Fitting a helical minibinder to a DUF2383 domain

A surface made partly of helix and partly of proline-rich loop poses a mixed chemical problem. It presents nonpolar rings, exposed backbone carbonyls and charged side chains close together, and a binder must cover the first without burying the others unpartnered. Our example is a DUF2383 domain-containing protein from Planctomycetota, faced by a 76-residue minibinder. All structures and binding effects here are model predictions, and experiments might show otherwise.

The target sequence is: MNHQADIDTLNALLAAEYGSLVHRLAEAGAHVTWPAAGDHQIVQQMLRETQAHQAALAEAILRLRGAPRPPTYPTSVGGVHYLKLSFLMPQVIANVRNLVRLYEAARVVDKAAAQVVRRHLDDHRRHLTELERLHATLPRQAS

The starting binder is: MTPQELDNRAYDRFVAEFFRARSPRERRRAFRRFRRRLRRLLRYQLDNYPRSAARAFRSNFEPYLDVARLIARARR

Here is the predicted structure of the unmutated complex.
């Protein structure tokens, strides 16, 4: 009973991690032209951390005797295109901001699960800072 | 029953088997049974729905497998 609210909250966060733009681009096999080598490394790090977040959330749900639930996607699949990272970067940043807001709004009573939520929130905040810095330093056109 | 409801039922069966499992080997067997069932459901969906829906079915298939894999490897 008390665990069900935590399980629902953790499952909402799990769905958000699966729906993240970085994860969706990788899942779709999208070919994104990265404007700089550092861009590729940051995106790969974000993807690895997203995968770690998914695992930790699933483990937390299982510990509470809940069932982790895969997200359901809208059937609209025509929105992902080949784009340069610089064109996608505002969308990536907006998605990370949304993840930060979802984690900030999450209320979890179980102490171990709350620690997972706080850790993931810190990770997303760090990525947001890194993405904002990377976006500001993206290469100008070779002139 | 919708394709998503069938996938969810197969997933719920996998979760029940996972909680009954007493060893990592039993967890892997539960995962393999689920993966096999999910692949049959995907094949049914691809055969019985318009091709325009195929990408959506494949996109929903992968998270089920990925989450199930995370569960099967989790330590209790």
């Amino acid at each position: 009973m008390n665990h069900q609210a935590d399980i629902d909250t953790l499952n909402a966060l799990l769905a958000a991690e699966y729906g993240s733009l970085v994860h969706r681009l990788a899942e779709a096999g999208a070919h994104v032209t990265w404007p700089a080598a550092g861009d590729h490394q940051i995106v790969q790090q974000m993807l690895r951390e997203t995968q770690a977040h998914q695992a930790a959330l699933a483990e937390a749900i299982l510990r509470l005797r809940g069932a982790p639930r895969p997200p359901t996607y809208p059937t609209s699949v025509g929105g992902v295109h080949y784009l340069k990272l610089s064109f996608l970067m505002p969308q990536v940043i907006a998605n990370v901001r949304n993840l930060v807001r979802l984690y900030e709004a999450a209320r979890v009573v179980d102490k171990a699960a709350a620690q997972v939520v706080r850790r993931h929130l810190d990770d997303h905040r760090r990525h947001l800072t890194e993405l904002e810095r990377l976006h500001a330093t993206l290469p100008r056109q070779a002139s | 029953m919708t394709p998503q409801e069938l996938d969810n039922r197969a997933y719920d069966r996998f979760v029940a088997e996972f909680f009954r499992a007493r060893s990592p080997r039993e967890r892997r067997r539960a995962f393999r049974r689920f993966r096999r069932r999910l692949r049959r459901l995907l094949r049914y969906q691809l055969d019985n729905y318009p091709r325009s829906a195929a990408r959506a079915f494949r996109s929903n298939f992968e998270p089920y497998l990925d989450v199930a894999r995370l569960i099967a490897r989790a330590r209790r």

The binder meets the target through its first and third helices. Each trial mutates the best design so far, called the template, and is compared with it.

The first trial is Y11H. Binder Tyr11, in the first helix, donates a hydrogen bond to the backbone of target Pro68 and rests against Pro68 and Pro70. Predicted binding by the variant trails that of the template by a wide margin. No reliable bound arrangement emerges, so we can only infer that the shorter, more polar histidine reproduces neither the reach nor the packing of tyrosine.

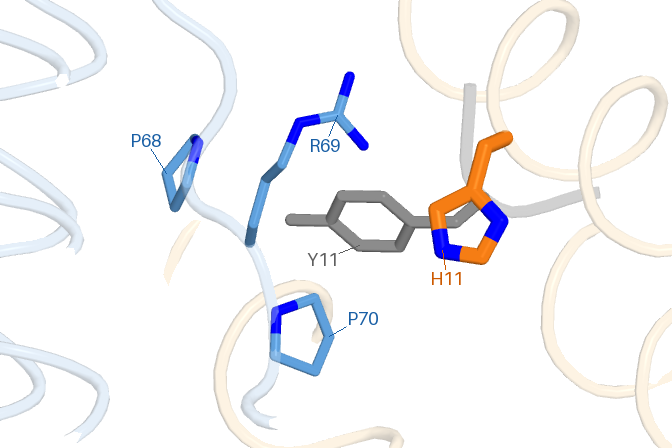
Y11H overlaid on the template's pose near target Pro68, Arg69 and Pro70, with the old side chain gray, the new one orange and target residues blue. Each close-up shows one of several predicted models, with close polar atoms joined by dashes; the description keeps to bonds found in a majority of the models.

Next comes L70A, in the third helix, where binder Leu70 lies against target Gln54, Ala55 and Ala58. The predicted consequence is greatly weakened binding, and the binder's placement becomes uncertain. Small alanines leave room on a helix face for a partner's side chain, and a lone methyl group probably cannot fill the space that leucine does.

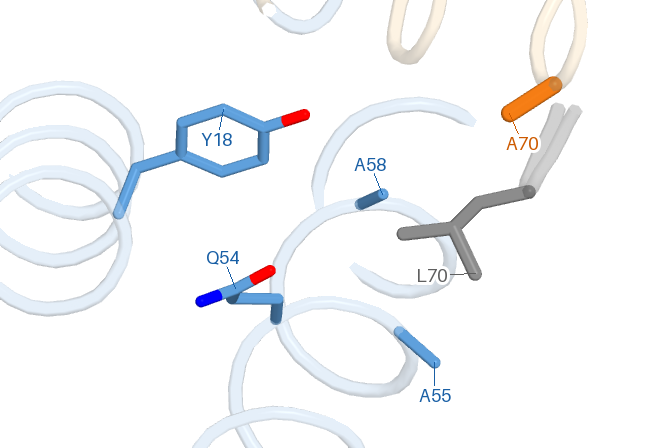
L70A with target Tyr18, Gln54, Ala55 and Ala58.

Y11K+N60L replaces two binder residues that hydrogen-bond to the target backbone, Tyr11 at Pro68 and Asn60 at Tyr73. The computed verdict is much worse binding, with no trustworthy pose. Lysine puts a charge where a ring lay against prolines, and leucine has no polar group to offer, but their effects cannot be separated.

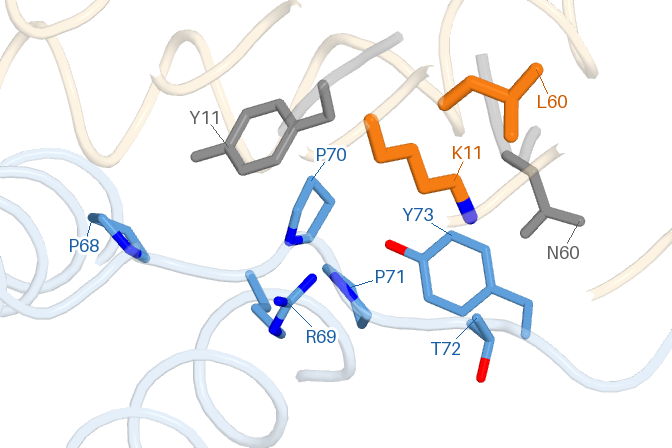
Y11K+N60L overlaid on the template's pose along target Pro68 through Tyr73.

Y64W enlarges binder Tyr64, a third-helix residue that rests on target Pro70. Under this mutation the interface is expected to become weaker. The model cannot place the variant with confidence. Both side chains are aromatic and can pack on proline, so the difficulty may be the size or shape of the indole.

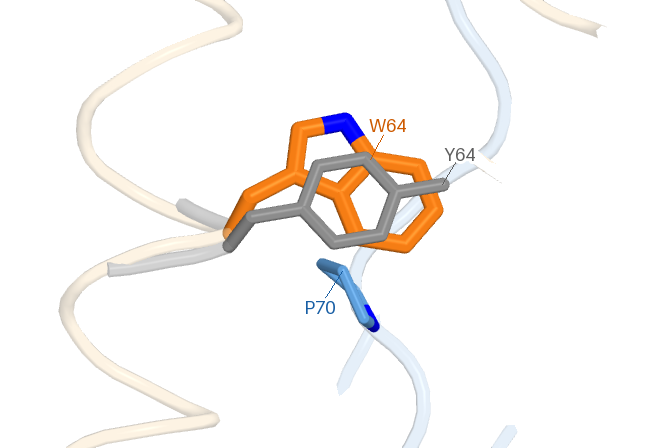
Y64W beside target Pro70.

F19T changes binder Phe19, which leans on target Arg65 from the first helix. The predicted outcome, relative to the template, is a loss, and the docking is unresolved. Threonine offers far less nonpolar surface, and its branching next to the backbone suits helices poorly. Either could contribute.

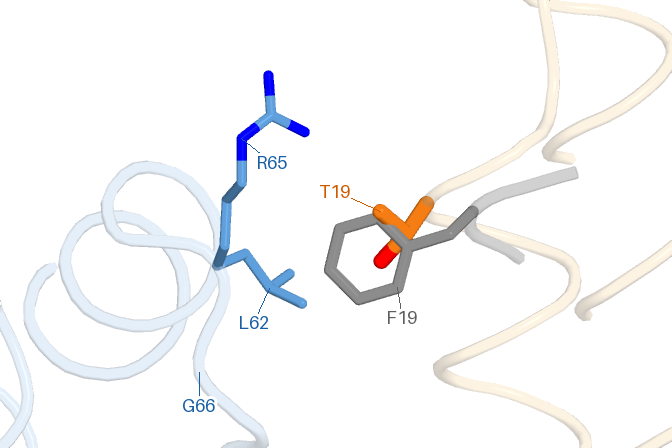
F19T with target Leu62, Arg65 and Gly66.

N8S+D12N alters two binder residues near target Arg69: Asn8 grazes it, and Asp12 forms a salt bridge with it. Modelled binding resembles that of the template. Ser8 makes no lasting contact, Asn12 hydrogen-bonds to the arginine, and binder Tyr11 loses its packing on target Pro68. A neutral partner for Arg69 seems adequate, perhaps because water already screens the charge pair. The template stays unchanged.

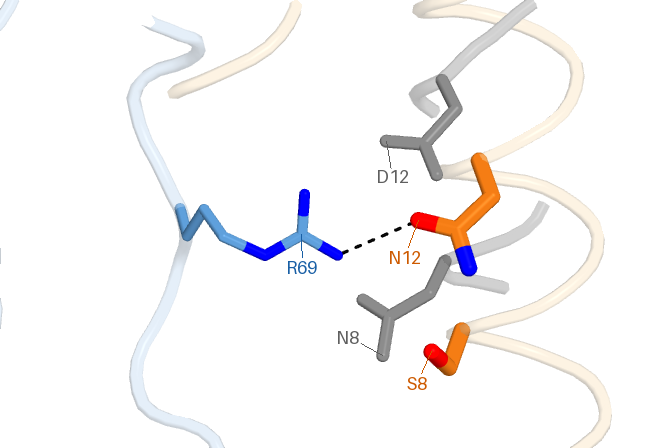
N8S+D12N around target Arg69.

D66P acts in the third helix, where binder Asp66 lies against target Tyr18. The computed consequence is severely weakened binding, without a dependable structure of the complex. Proline lacks the amide hydrogen that a helix needs, so it may distort the whole segment in addition to removing one contact.

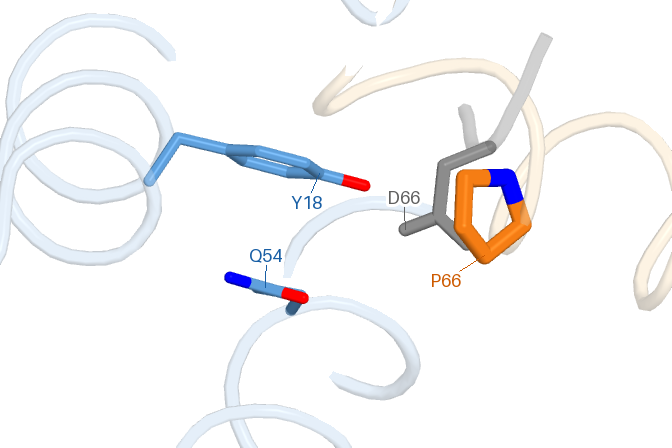
D66P overlaid on the template's pose near target Tyr18 and Gln54.

Q4N+N60D shortens binder Gln4, which touches target Thr72, and puts a charge in place of Asn60, the partner of the target's Tyr73 backbone. The predicted verdict is worsened binding, and the pose is uncertain. Asn4 may fall short of the threonine, or Asp60 may sit poorly near backbone carbonyls. This trial cannot tell us which.

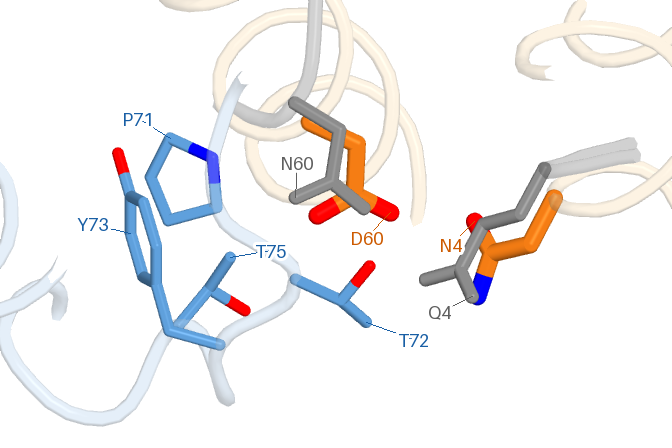
Q4N+N60D with target Pro71, Thr72, Tyr73 and Thr75.

L70F+I71R changes neighbors in the third helix. Binder Leu70 covers target Gln54, Ala55 and Ala58, while binder Ile71 contacts target Leu62 and Pro68. The interface is expected to become much weaker, and no convincing arrangement is found. A rigid ring may fit badly against the alanines, and arginine brings charge to a nonpolar patch, though neither is tested alone.

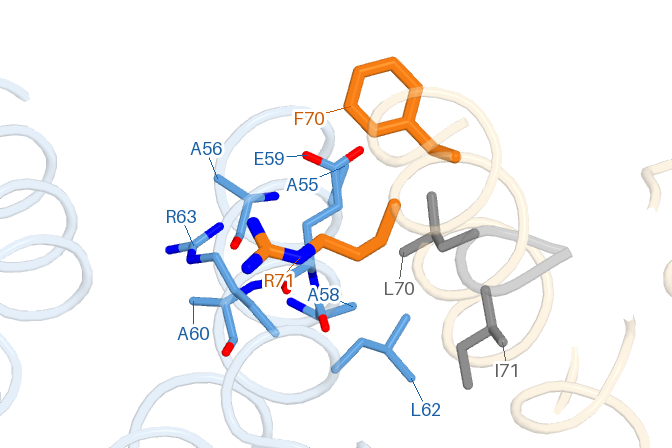
L70F+I71R overlaid on the template's pose near target Ala55, Ala58, Glu59 and Leu62.

In F18L+P63Y, binder Phe18 only brushes target Leu62, whereas binder Pro63 sits against target Tyr18 and Pro71. The modelled outcome is a loss against the template, with the binding geometry left in doubt. Tyrosine may crowd the space that proline occupied, but the change at Phe18 could also disturb the binder's own packing.

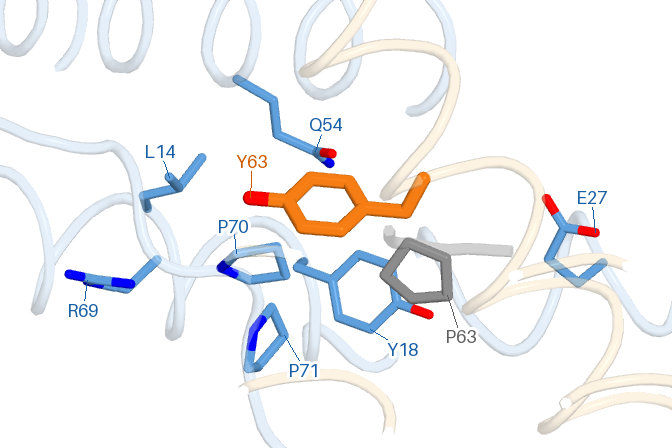
P63Y with target Tyr18, Glu27, Pro70 and Pro71.

P63F changes that same binder proline alone, between target Tyr18 and Pro71. Predicted binding falls below that of the template, again without a secure pose. Here the aromatic substitution is sufficient by itself, which suggests that a large, flat ring is the wrong shape for this spot.

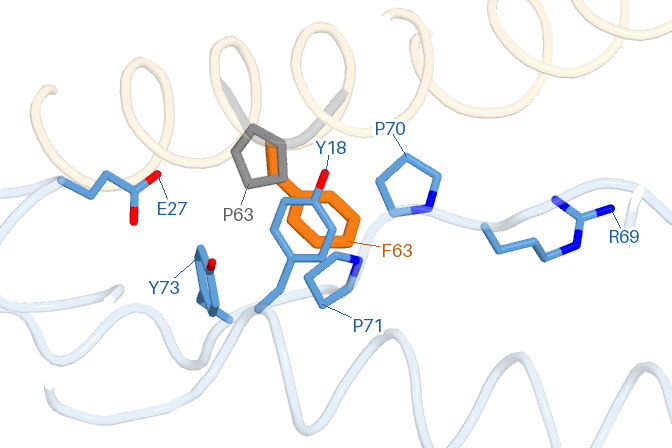
P63F overlaid on the template's pose near target Tyr18, Pro70, Pro71 and Tyr73.

A74H lies near the end of the third helix, where binder Ala74 scarcely reaches target Glu59 and Leu62. The predicted consequence is strengthened binding. His74 now packs against Leu62, and its longer side chain probably extends the covered surface at the edge of the interface. This variant becomes the template.

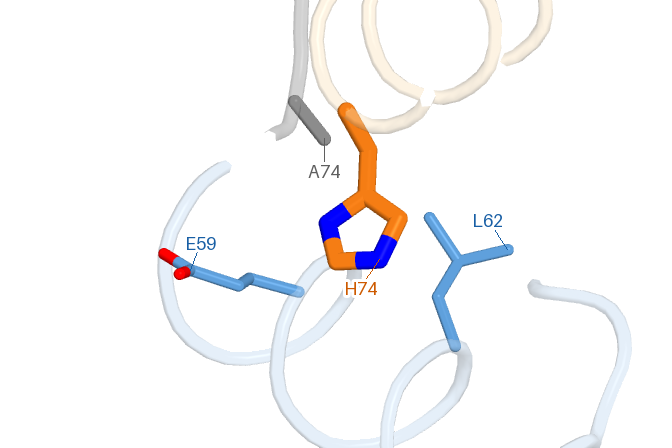
A74H with target Glu59 and Leu62.

Y11W returns to binder Tyr11, which in this template hydrogen-bonds to the backbone of target Pro68 and lies along Arg69 and Pro70. The computed verdict is far worse binding, and the variant has no well-defined position on the target. Tryptophan keeps an aromatic face but lacks the hydroxyl, a loss that this template may be unable to absorb.

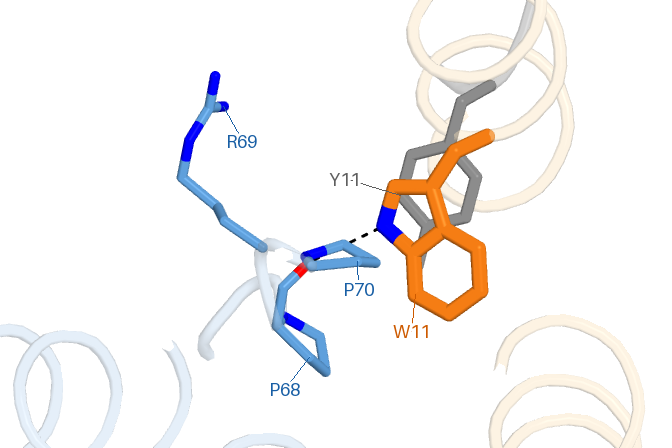
Y11W with target Pro68, Arg69 and Pro70.

S59I+N60G changes two binder residues that pack on target Tyr73, with Asn60 also bonding to its backbone. The interface is expected to become stronger. Yet Ile59 only skims target Arg24 and Glu27, and Gly60 hardly meets Tyr73, so the contacts do not explain the gain, and neither mutation can claim it alone. We do learn that the Asn60 hydrogen bond is dispensable in this setting. Both mutations join A74H in the template.

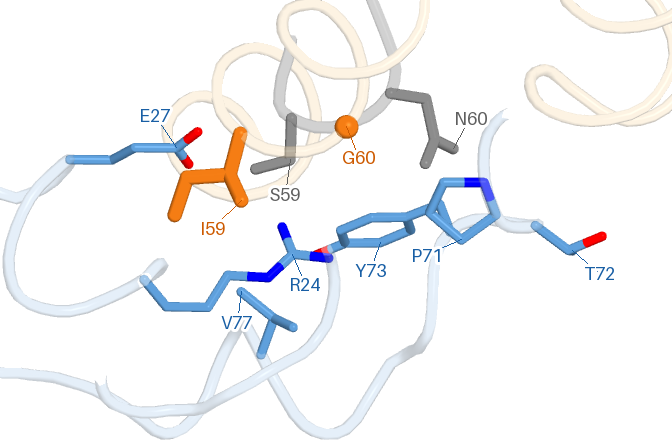
S59I+N60G with target Arg24, Glu27, Pro71 and Tyr73.

P63I revisits binder Pro63, still against target Tyr18 and Pro71. The predicted outcome is a gain over the template. Ile63 keeps both contacts and adds target His23. Elsewhere, binder Asp66 gains a hydrogen bond to target Tyr18 and binder Leu70 picks up packing on Gln54, while binder His74 loses a hydrogen bond it had been making to target Glu59. A branched aliphatic group apparently fills this space where aromatic rings fit poorly. Removing proline may also regularize the helix, although phenylalanine removed it too, without benefit. P63I is carried forward.

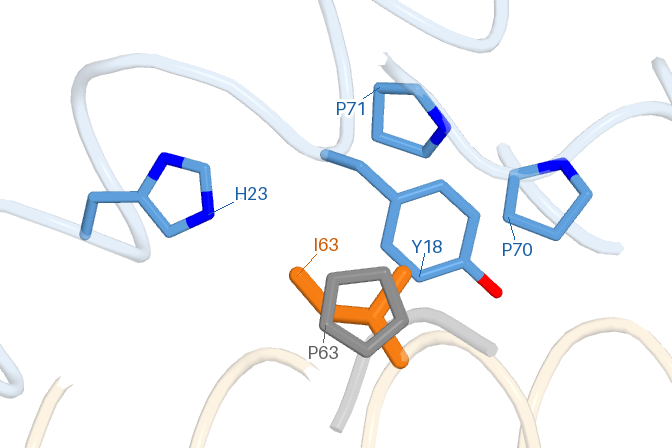
P63I with target Tyr18, His23, Pro70 and Pro71.

Y11W is now tried on this template, where binder Tyr11 still bonds to the target's Pro68 backbone and packs on Arg69 and Pro70. Modelled binding is about equal to the template's. Trp11 rests on Pro70 without the hydrogen bond, while binder Val15 and Ala56 gain contacts with target Ala67 and Thr75, respectively. The same mutation was very costly earlier, so the revised third helix may hold the binder well enough to tolerate it. The template keeps Tyr11.

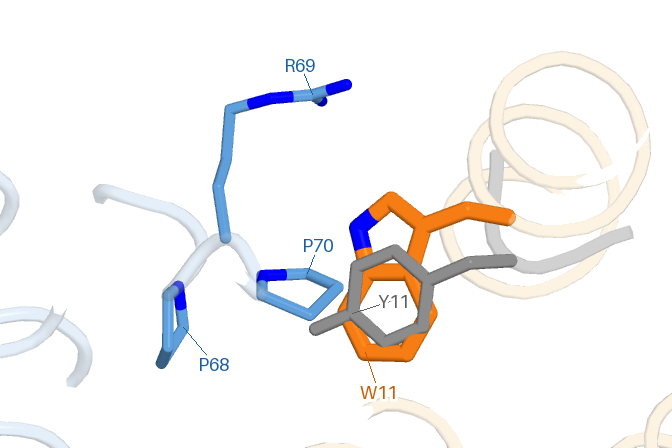
Y11W in this template, with target Pro68, Arg69 and Pro70.

A53L+G60F enlarges binder Ala53, which has no persistent target contact, and binder Gly60, which grazes target Tyr73. The predicted consequence is preserved binding. Leu53 just reaches target Gly78, Phe60 spreads over target Pro71, Thr72, Tyr73, Pro74 and Val77, and binder Val67 gains contact with target Arg69. More contact need not mean better binding, possibly because covering a loop also costs it mobility and hydration. Neither mutation is kept.

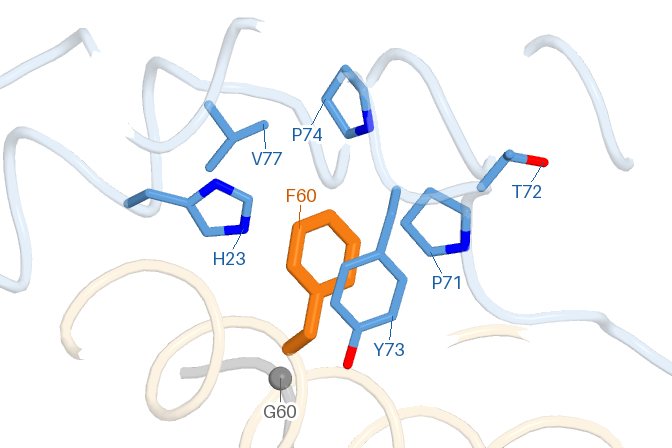
G60F with target His23, Pro71 through Pro74, and Val77.

A56T changes binder Ala56, a third-helix residue lying against target Tyr73. The computed verdict is steady binding. Thr56 touches the same tyrosine and finds no new partner, suggesting room for a slightly larger group but no reward for it. Ala56 stays.

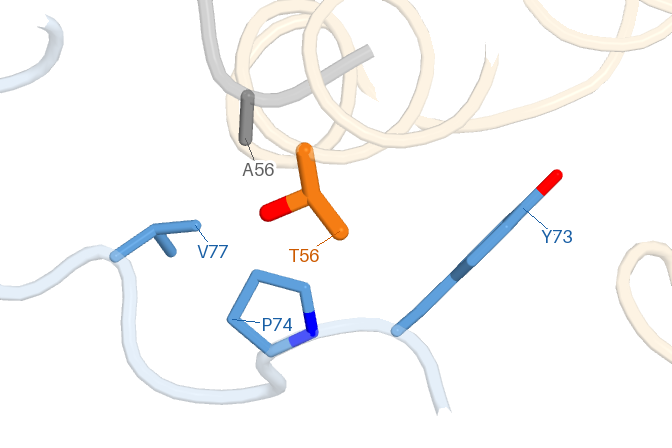
A56T with target Tyr73, Pro74 and Val77.

G60N restores the original asparagine at binder position 60, where glycine lightly touches target Tyr73. The interface is expected to become neither stronger nor weaker. Asn60 brushes target Pro74 and does not recover its old hydrogen bond. Since glycine and asparagine perform alike here, Ile59 is the likelier source of the earlier joint gain, though that comparison predates P63I. Gly60 stays.

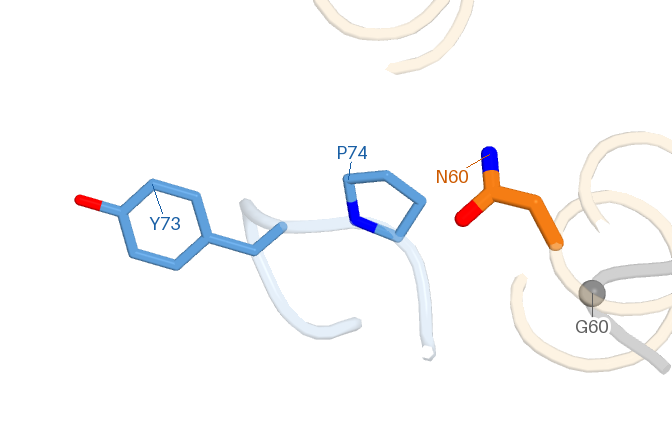
G60N with target Tyr73 and Pro74.

The best design overall therefore carries S59I+N60G+P63I+A74H. Its predicted binding is far better than that of the starting binder, and its interface is modelled with confidence. In this complex, binder Ile59 packs on target Tyr73 and binder Phe19 on target Leu62.

Its sequence is: MTPQELDNRAYDRFVAEFFRARSPRERRRAFRRFRRRLRRLLRYQLDNYPRSAARAFRIGFEIYLDVARLIARHRR

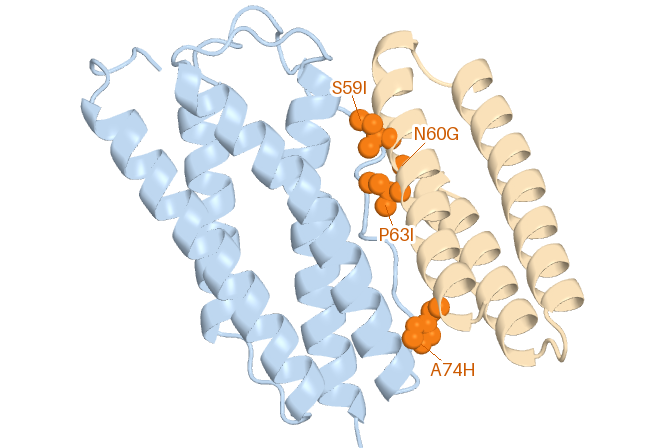
The final complex, with the target pale blue, the binder pale orange and the side chains that differ from the start as orange spheres.

The predictions favor a binder that lays aliphatic side chains from its third helix along this target: isoleucine at 63 against target Tyr18, His23 and Pro71, and leucine at 70 against Gln54, Ala55 and Ala58. Binder Val67 and Ile71 continue that surface, though neither is tested alone. They also favor aromatic residues around the target's proline-rich loop, with binder Tyr11 bonding to the Pro68 backbone, Tyr64 on Pro70 and Phe19 nearby. At the edges they favor histidine at 74 against target Leu62 and, less certainly, isoleucine at 59 near Tyr73.

Binder position 12 appears content with a charged or neutral partner for target Arg69, and positions 56 and 60 accept some variety in the final background. The predictions argue against aromatic rings at binder position 63, tryptophan at 64, proline at 66, and trimming Leu70 or Phe19 to small residues. They also disfavor histidine at 11, and tolerate tryptophan there only once the third helix has been improved.